Student: What surface does this nanobody cover on its target, the RNA polymerase alpha subunit C-terminal domain-containing protein from Microvirga?

The target is: MHKGLFEDCEGPIRGLRLPLNAWNALDRENITTLAQLVAIADQVERLPGIGVKTALAIRTELDRIALLDARSA

The starting nanobody is: QVKLEESGGGLVQAGGSLRLSCAASGRTSYVYLLGWFRQTPGKERELVAAIPGYQSTPHYADSVKGRFTISRDNAKSTVYLQMNSLKPEDTAVYYCAAFVLGLGLKYWGPGTQVTVSS

This is the structural model for those sequences.
Amino acid sequence: MHKGLFEDCEGPIRGLRLPLNAWNALDRENITTLAQLVAIADQVERLPGIGVKTALAIRTELDRIALLDARSA
Amino acid sequence: QVKLEESGGGLVQAGGSLRLSCAASGRTSYVYLLGWFRQTPGKERELVAAIPGYQSTPHYADSVKGRFTISRDNAKSTVYLQMNSLKPEDTAVYYCAAFVLGLGLKYWGPGTQVTVSS
């Protein structure tokens, strides 16, 4: 029944599944919409608490939902 | 706010090659995904190839893997589709598309015809 800190979960931005520490960092920086996240995604590791592993998780998830959106076009 | 213009289509014999280009202009800084779609009469538009914006790992439809290559030139705001070993079933109108993920906006070019004769 344990979820690790790095297991992906839903959060404030609908449709994304990210590790809890990513959600916490985004919340601290008031990034609560997909548009806000997309605008900074190529530099997301500049946010406090986001390192290389977490930045990769964020960008990989954004790529996943973009491809899903493209396939449903 | 984003304009897409395809070029490079035409008539080619089976086994031949074509290179499609898509020039993007306007506010391209928002564009998250660039891709190529194709449509034959009576069928739904299908994704052929795409480059998501962050990892830049190309994605291809199974029917074109190994034959088609998507690439982009950010300095020219242009995306390319190199089509090799063309088959008659590749005959379609090819559309360039740009998706702005956070805003749900989808921009389409007018399309370019590719016809592959047997």

Tutor: A mostly helical patch, including Val38, Ala41 and much of the stretch from Arg59 to Ala73. Numbering is sequential along each chain, with no antibody scheme. Every structure and outcome here is a computer prediction, with no laboratory measurement behind it.

Student: What happens with P52N? This CDR2 proline rests against the target's Asp63 and Leu67.

Tutor: The candidate underperforms the start in silico and has no reliable pose. Proline's rigid ring may help shape the loop.

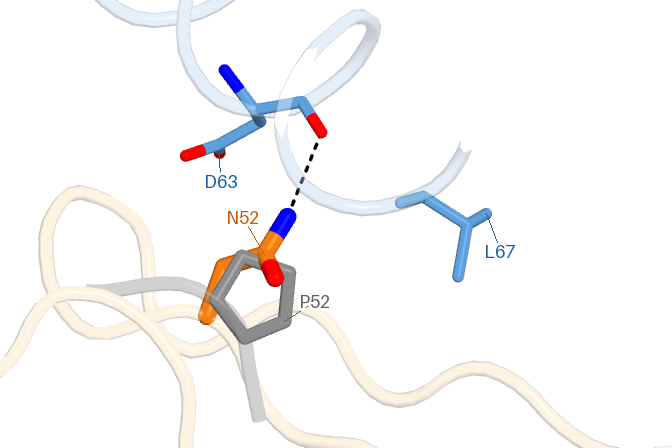
P52N beside the target's Asp63 and Leu67, with the old side chain gray, the new one orange and target residues blue. In every panel, a dashed line is a polar contact in that particular model; the text goes by what most predictions agree on, which may be fewer bonds.

Student: And P52Y with F99I? Phe99, in CDR3, lies against the target's Asp69, Ala70 and Ala73.

Tutor: Computed binding goes down, and the placement is uncertain. Either swap could be responsible.

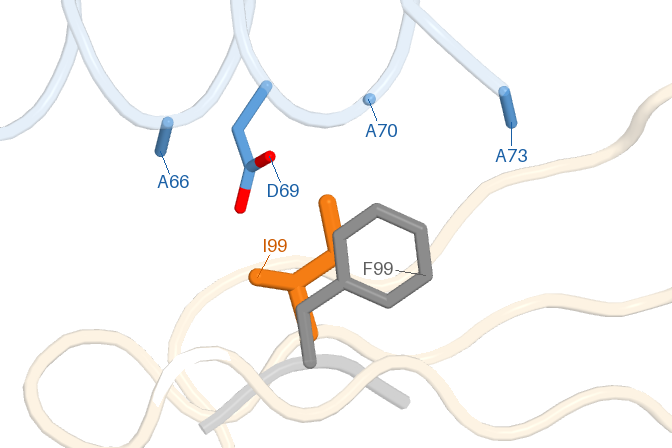
F99I near the target's Ala66, Asp69, Ala70 and Ala73.

Student: What about Y54S with F99W? Tyr54, in CDR2, touches the target's Ala41 and Arg59, and hydrogen-bonds to Asp63 and the Val38 backbone.

Tutor: This underperforms in silico, without a dependable pose. Serine may leave a gap, or tryptophan may be too bulky.

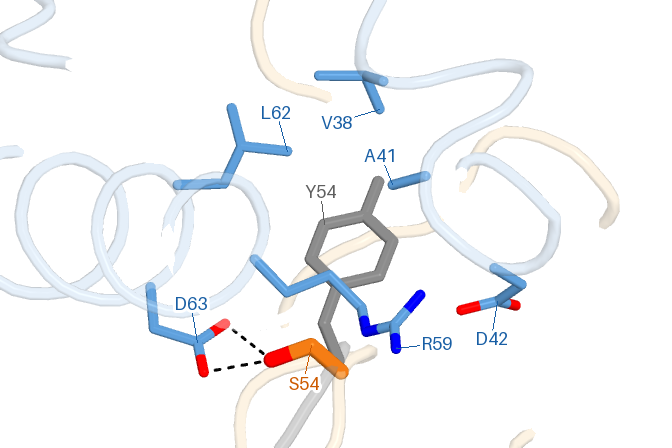
Y54S among the target's Val38, Ala41, Arg59 and Asp63.

Student: In CDR1, Tyr32 contacts the target's Leu62, Asp63 and Ala66, with hydrogen bonds to Asp63. What does Y32W do?

Tutor: Computed binding holds steady. Tryptophan meets the target's Val38, Ala41 and Leu62 and still bonds to Asp63, while the binder's Tyr54 loses its Val38 bond. Gains and losses may cancel.

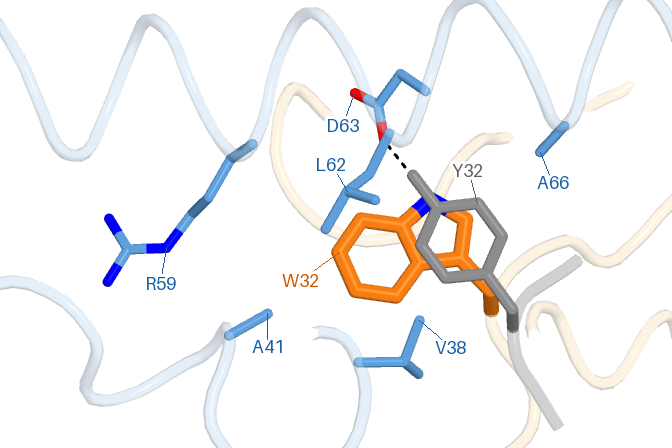
Y32W with the target's Val38, Ala41, Leu62 and Asp63.

Student: Take P52V, Q55R, L101F and L103S together. Gln55, in CDR2, meets the target's Asp63. In CDR3, Leu101 contacts its Leu34, Val38, Ile65 and Ala66, and Leu103 grazes Ala35.

Tutor: Computed binding goes down, with no trustworthy pose to explain why. Every candidate replacing Pro52 so far has lost ground.

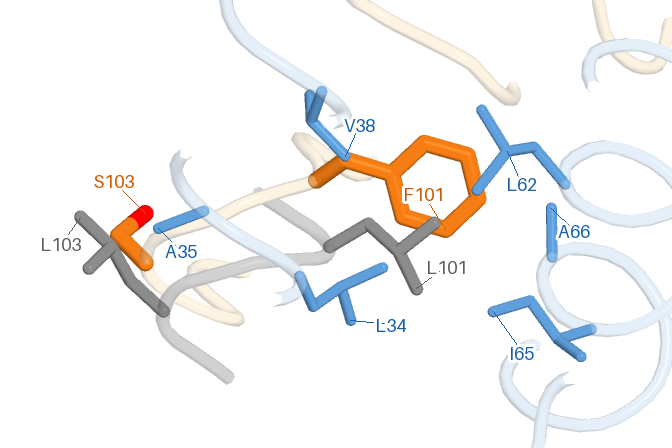
L101F and L103S near the target's Leu34, Ala35, Val38 and Ile65.

Student: How does Y32R fare, replacing that tyrosine beside the target's Asp63?

Tutor: It is level with the start in silico. Arginine only brushes the target's Asp42, Leu62, Asp63 and Ala66, and the binder's Tyr54 again loses its Val38 bond. Tyr32's contacts appear dispensable.

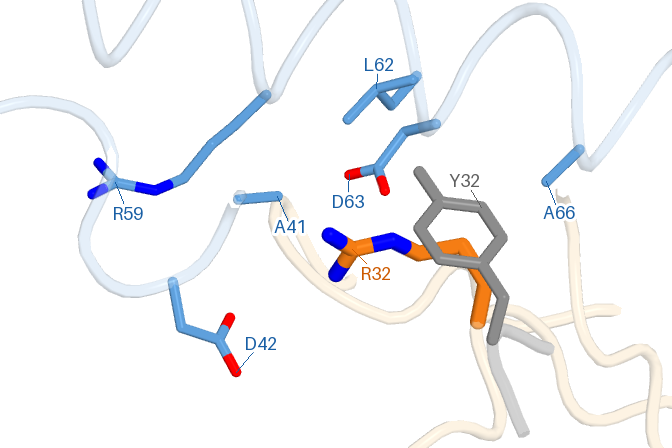
Y32R near the target's Asp42, Leu62, Asp63 and Ala66.

Student: What of L34I, G53K, Q55V and K106Q? The binder's Leu34 has no lasting contact, Gly53 grazes the target's Asp63, Gln55 bonds to it through the backbone, and Lys106 forms a salt bridge with Asp69.

Tutor: Computed binding goes up sharply, and all four swaps carry forward. Lys53 forms a salt bridge with the target's Asp42, Val55 rests on Leu56 and Thr60, and both offer backbone hydrogen bonds to Asp63. The binder's Ile34 stays off the interface, Gln106 gives up the Asp69 bridge, and Tyr32 shifts from the target's Asp63 to Val38. A closer CDR2 fit is a plausible cause, though no swap is isolated.

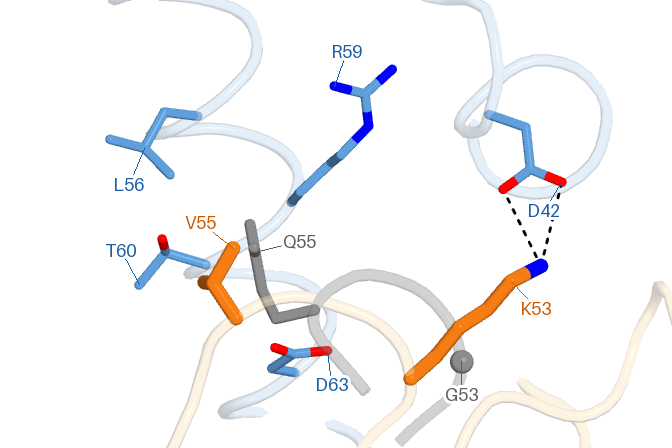
Q55V and G53K with the target's Asp42, Leu56, Thr60 and Asp63.

Student: On that design, what about Y32F, Y54I, F99S and L101F? Tyr32 contacts the target's Val38 and Leu62, Tyr54 bonds to Asp42 and Asp63, Phe99 covers Ala70, and Leu101 fills the patch around Ile65.

Tutor: The candidate badly underperforms in silico and finds no convincing pose. With so much packing altered, the cause stays open.

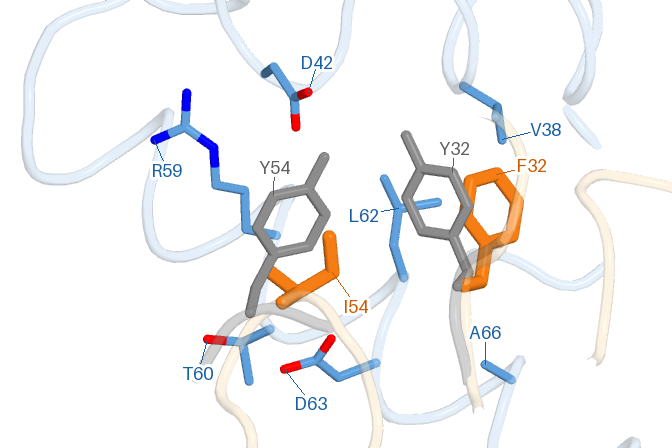
Y54I and Y32F in superimposed designs, near the target's Val38, Asp42, Leu62 and Asp63.

Student: And Y30D with S56G? Tyr30, in CDR1, makes no stable contact. Ser56, in CDR2, bonds to the target's Asp63 through both side chain and backbone.

Tutor: It outperforms in silico and becomes the best design so far. Asp30 also stays clear, and Gly56 keeps the backbone bond. The binder's Tyr54 gains the target's Leu62 but loses its Asp42 bonds, while Val55 trades Leu56 for Arg59. Glycine may let the loop settle better, although Asp30 could contribute.

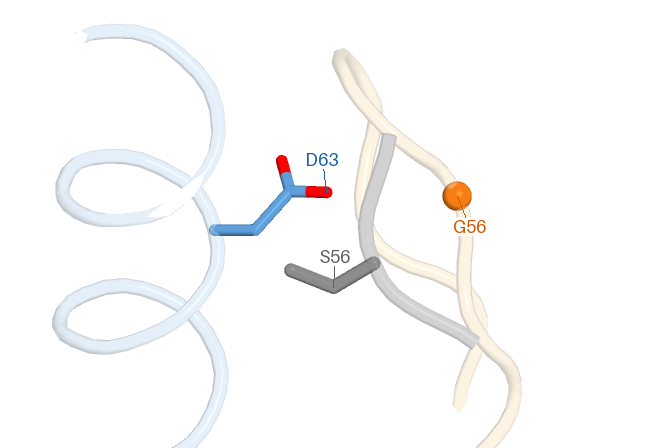
S56G in superimposed binders, beside the target's Asp63.

Student: Consider Y32E, L33I, A50K and F99L. Tyr32 now just grazes the target's Ala66, and Ala50 its Leu67. Leu33 lies on Ala66, Leu67 and Ala70, and Phe99 on Asp69, Ala70 and Ala73.

Tutor: Computed binding goes down steeply. Ile33 loses steady contact, Leu99 reaches only the target's Ala66, and Glu32 merely skims it. Lys50 bonds to the target's Leu67 backbone but sits near the similarly positive Arg71, and the binder's Leu47 loses Ala70 and Arg71. Lost packing and repulsion may both matter.

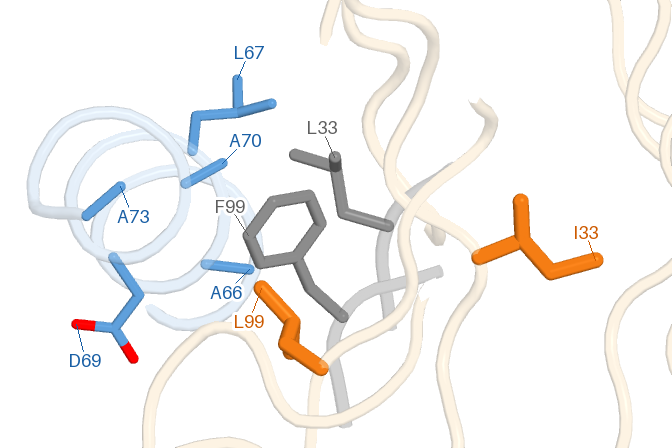
F99L and L33I along the target's Ala66, Leu67, Ala70 and Ala73.

Student: What about L33M alone, replacing that CDR1 leucine on the target's Ala66, Leu67 and Ala70?

Tutor: It underperforms by a wide margin in silico. Methionine keeps only Ala66. Both side chains are hydrophobic, so leucine's branched shape probably suits this helix face better.

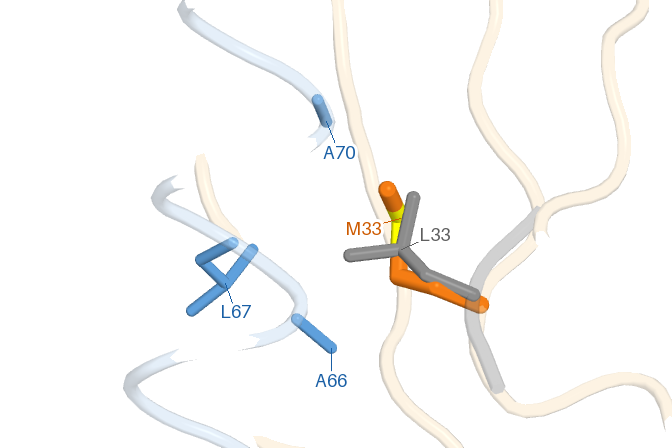
L33M against the target's Ala66, Leu67 and Ala70.

Student: How about Y32I, K53R, Y54F and V55A? Tyr32 skims the target's Ala66, and Lys53 now only skims Asp42 and Asp63. Tyr54 contacts Ala41, Arg59 and Leu62, and Val55 contacts Arg59 and Thr60.

Tutor: Computed binding is about unchanged, so these are not kept. Ile32 rests on the target's Ala66, Arg53 bridges to Asp42, Phe54 adds Val38 and Asp42, and Ala55 loses Thr60. Both backbone bonds from 54 and 55 to Asp63 persist, which may explain the tolerance.

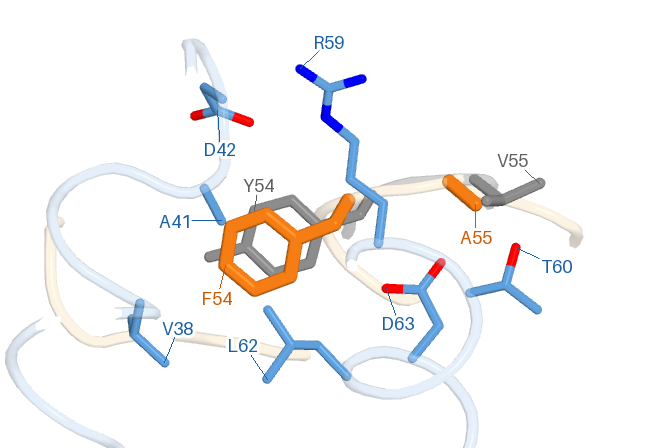
Y54F and V55A near the target's Val38, Asp42, Arg59, Thr60 and Asp63.

Student: And L33M with L103I? Leu33 covers its three target residues, while Leu103 has no regular partner.

Tutor: Computed binding goes down heavily. Ile103 brushes the target's Asp69. Met33 keeps Ala66 and Leu67 but again misses Ala70, suggesting that this contact matters.

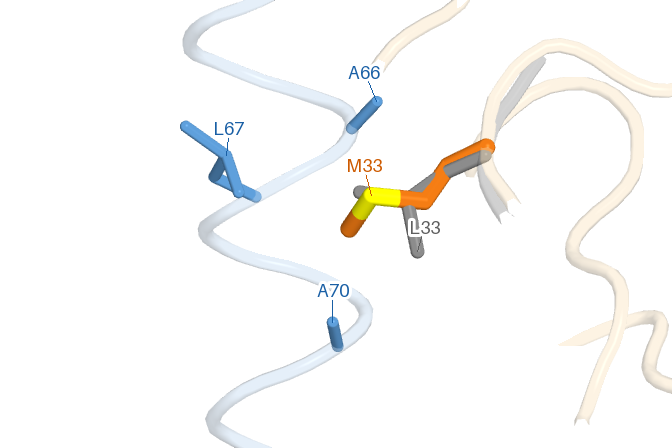
L33M beside the target's Ala66, Leu67 and Ala70.

Student: Leu101 currently touches the target's Leu34 and Val38. What does L101M do?

Tutor: It ties in silico, so leucine stays. Methionine also reaches the target's Leu62 and Ile65. This greasy patch seems to accept either side chain.

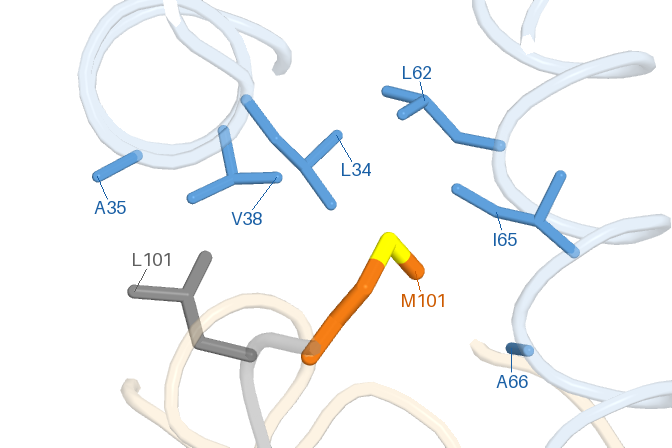
L101M among the target's Leu34, Val38, Leu62 and Ile65.

Student: What about V55R with G56A? Val55 lies on the target's Arg59 and Thr60, and both binder residues make backbone bonds to Asp63.

Tutor: The pair greatly underperforms in silico. Arg55 keeps its bond and Thr60 but loses Arg59, and Ala56 loses its bond. Positive charge near the target's Arg59 may hurt, or the loop may have shifted. Simple crowding at 56 is doubtful, since serine made that bond.

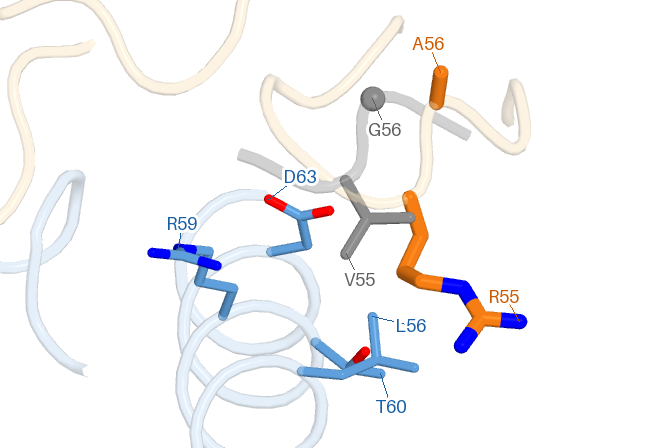
V55R and G56A near the target's Arg59, Thr60 and Asp63.

Student: And Y54P with L101I? Tyr54 has its packing and its backbone bond to the target's Asp63, and Leu101 touches Leu34 and Val38.

Tutor: Computed binding goes down a long way. Both new residues retain the packing, and Ile101 adds the target's Ala35. But proline has no backbone NH to donate, and the Asp63 bond disappears. That is a likely cause, though the binder's Leu47 and Val55 also lose contacts.

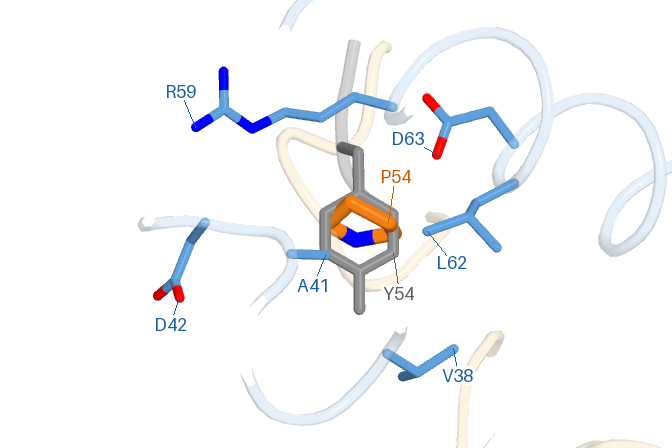
Y54P near the target's Ala41, Arg59, Leu62 and Asp63.

Student: What does Y32N do, where tyrosine only grazes the target's Ala66?

Tutor: It strongly outperforms in silico and is kept. Asparagine just brushes the target's Val38 and Ala66. The binder's Tyr54 regains a hydrogen bond to Asp42, while Pro52 loses Leu67 and Val55 loses Arg59. These contacts hardly explain so large a gain.

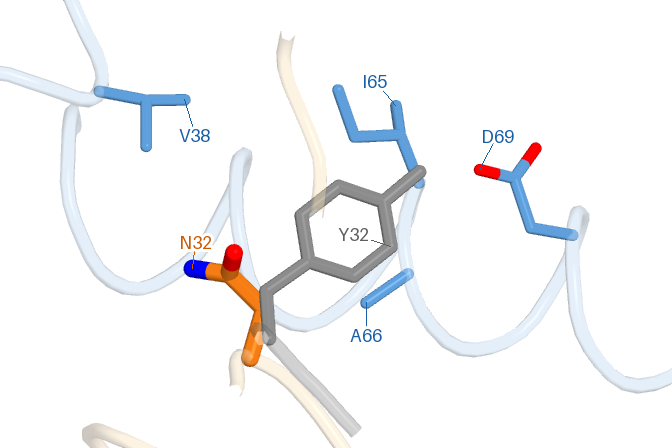
Y32N near the target's Val38, Ile65, Ala66 and Asp69.

Student: Which design is best overall?

Tutor: That one, carrying Y30D, Y32N, L34I, G53K, Q55V, S56G and K106Q. It far outperforms the start in silico, with a confidently predicted interface.

Its sequence is: QVKLEESGGGLVQAGGSLRLSCAASGRTSDVNLIGWFRQTPGKERELVAAIPKYVGTPHYADSVKGRFTISRDNAKSTVYLQMNSLKPEDTAVYYCAAFVLGLGLQYWGPGTQVTVSS

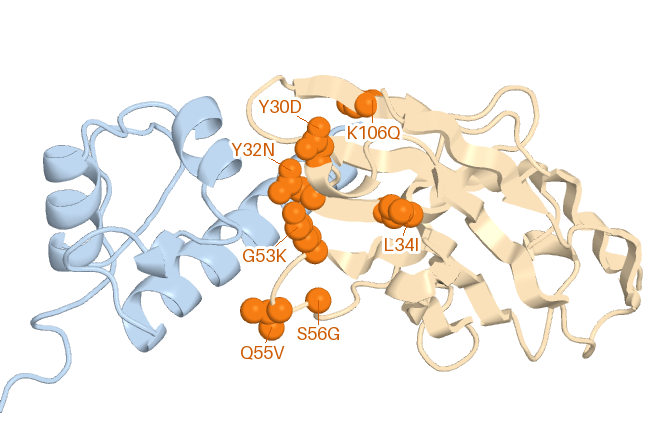
The final complex, with the target pale blue, the binder pale orange and changed side chains as orange spheres.

Student: So what does this target want from a binder?

Tutor: The predictions favor a CDR2 whose backbone at 54 to 56 hydrogen-bonds to the target's Asp63. That loop does well with proline at 52, a positive side chain at 53 facing Asp42, an aromatic ring at 54, a small nonpolar residue at 55 and glycine at 56.

They also favor hydrophobic cover: the binder's Leu33 over the target's Ala66, Leu67 and Ala70, Phe99 and the framework's Phe37 over Ala70 and Ala73, and leucine or methionine at 101 against Val38, Leu62 and Ile65. At 32, asparagine does best, for unclear reasons.

The predictions argue against methionine at 33 and replacing Pro52. From combined swaps only, they also discourage replacing Phe99, proline at 54, and positive charges at 50 or 55, near the target's arginines.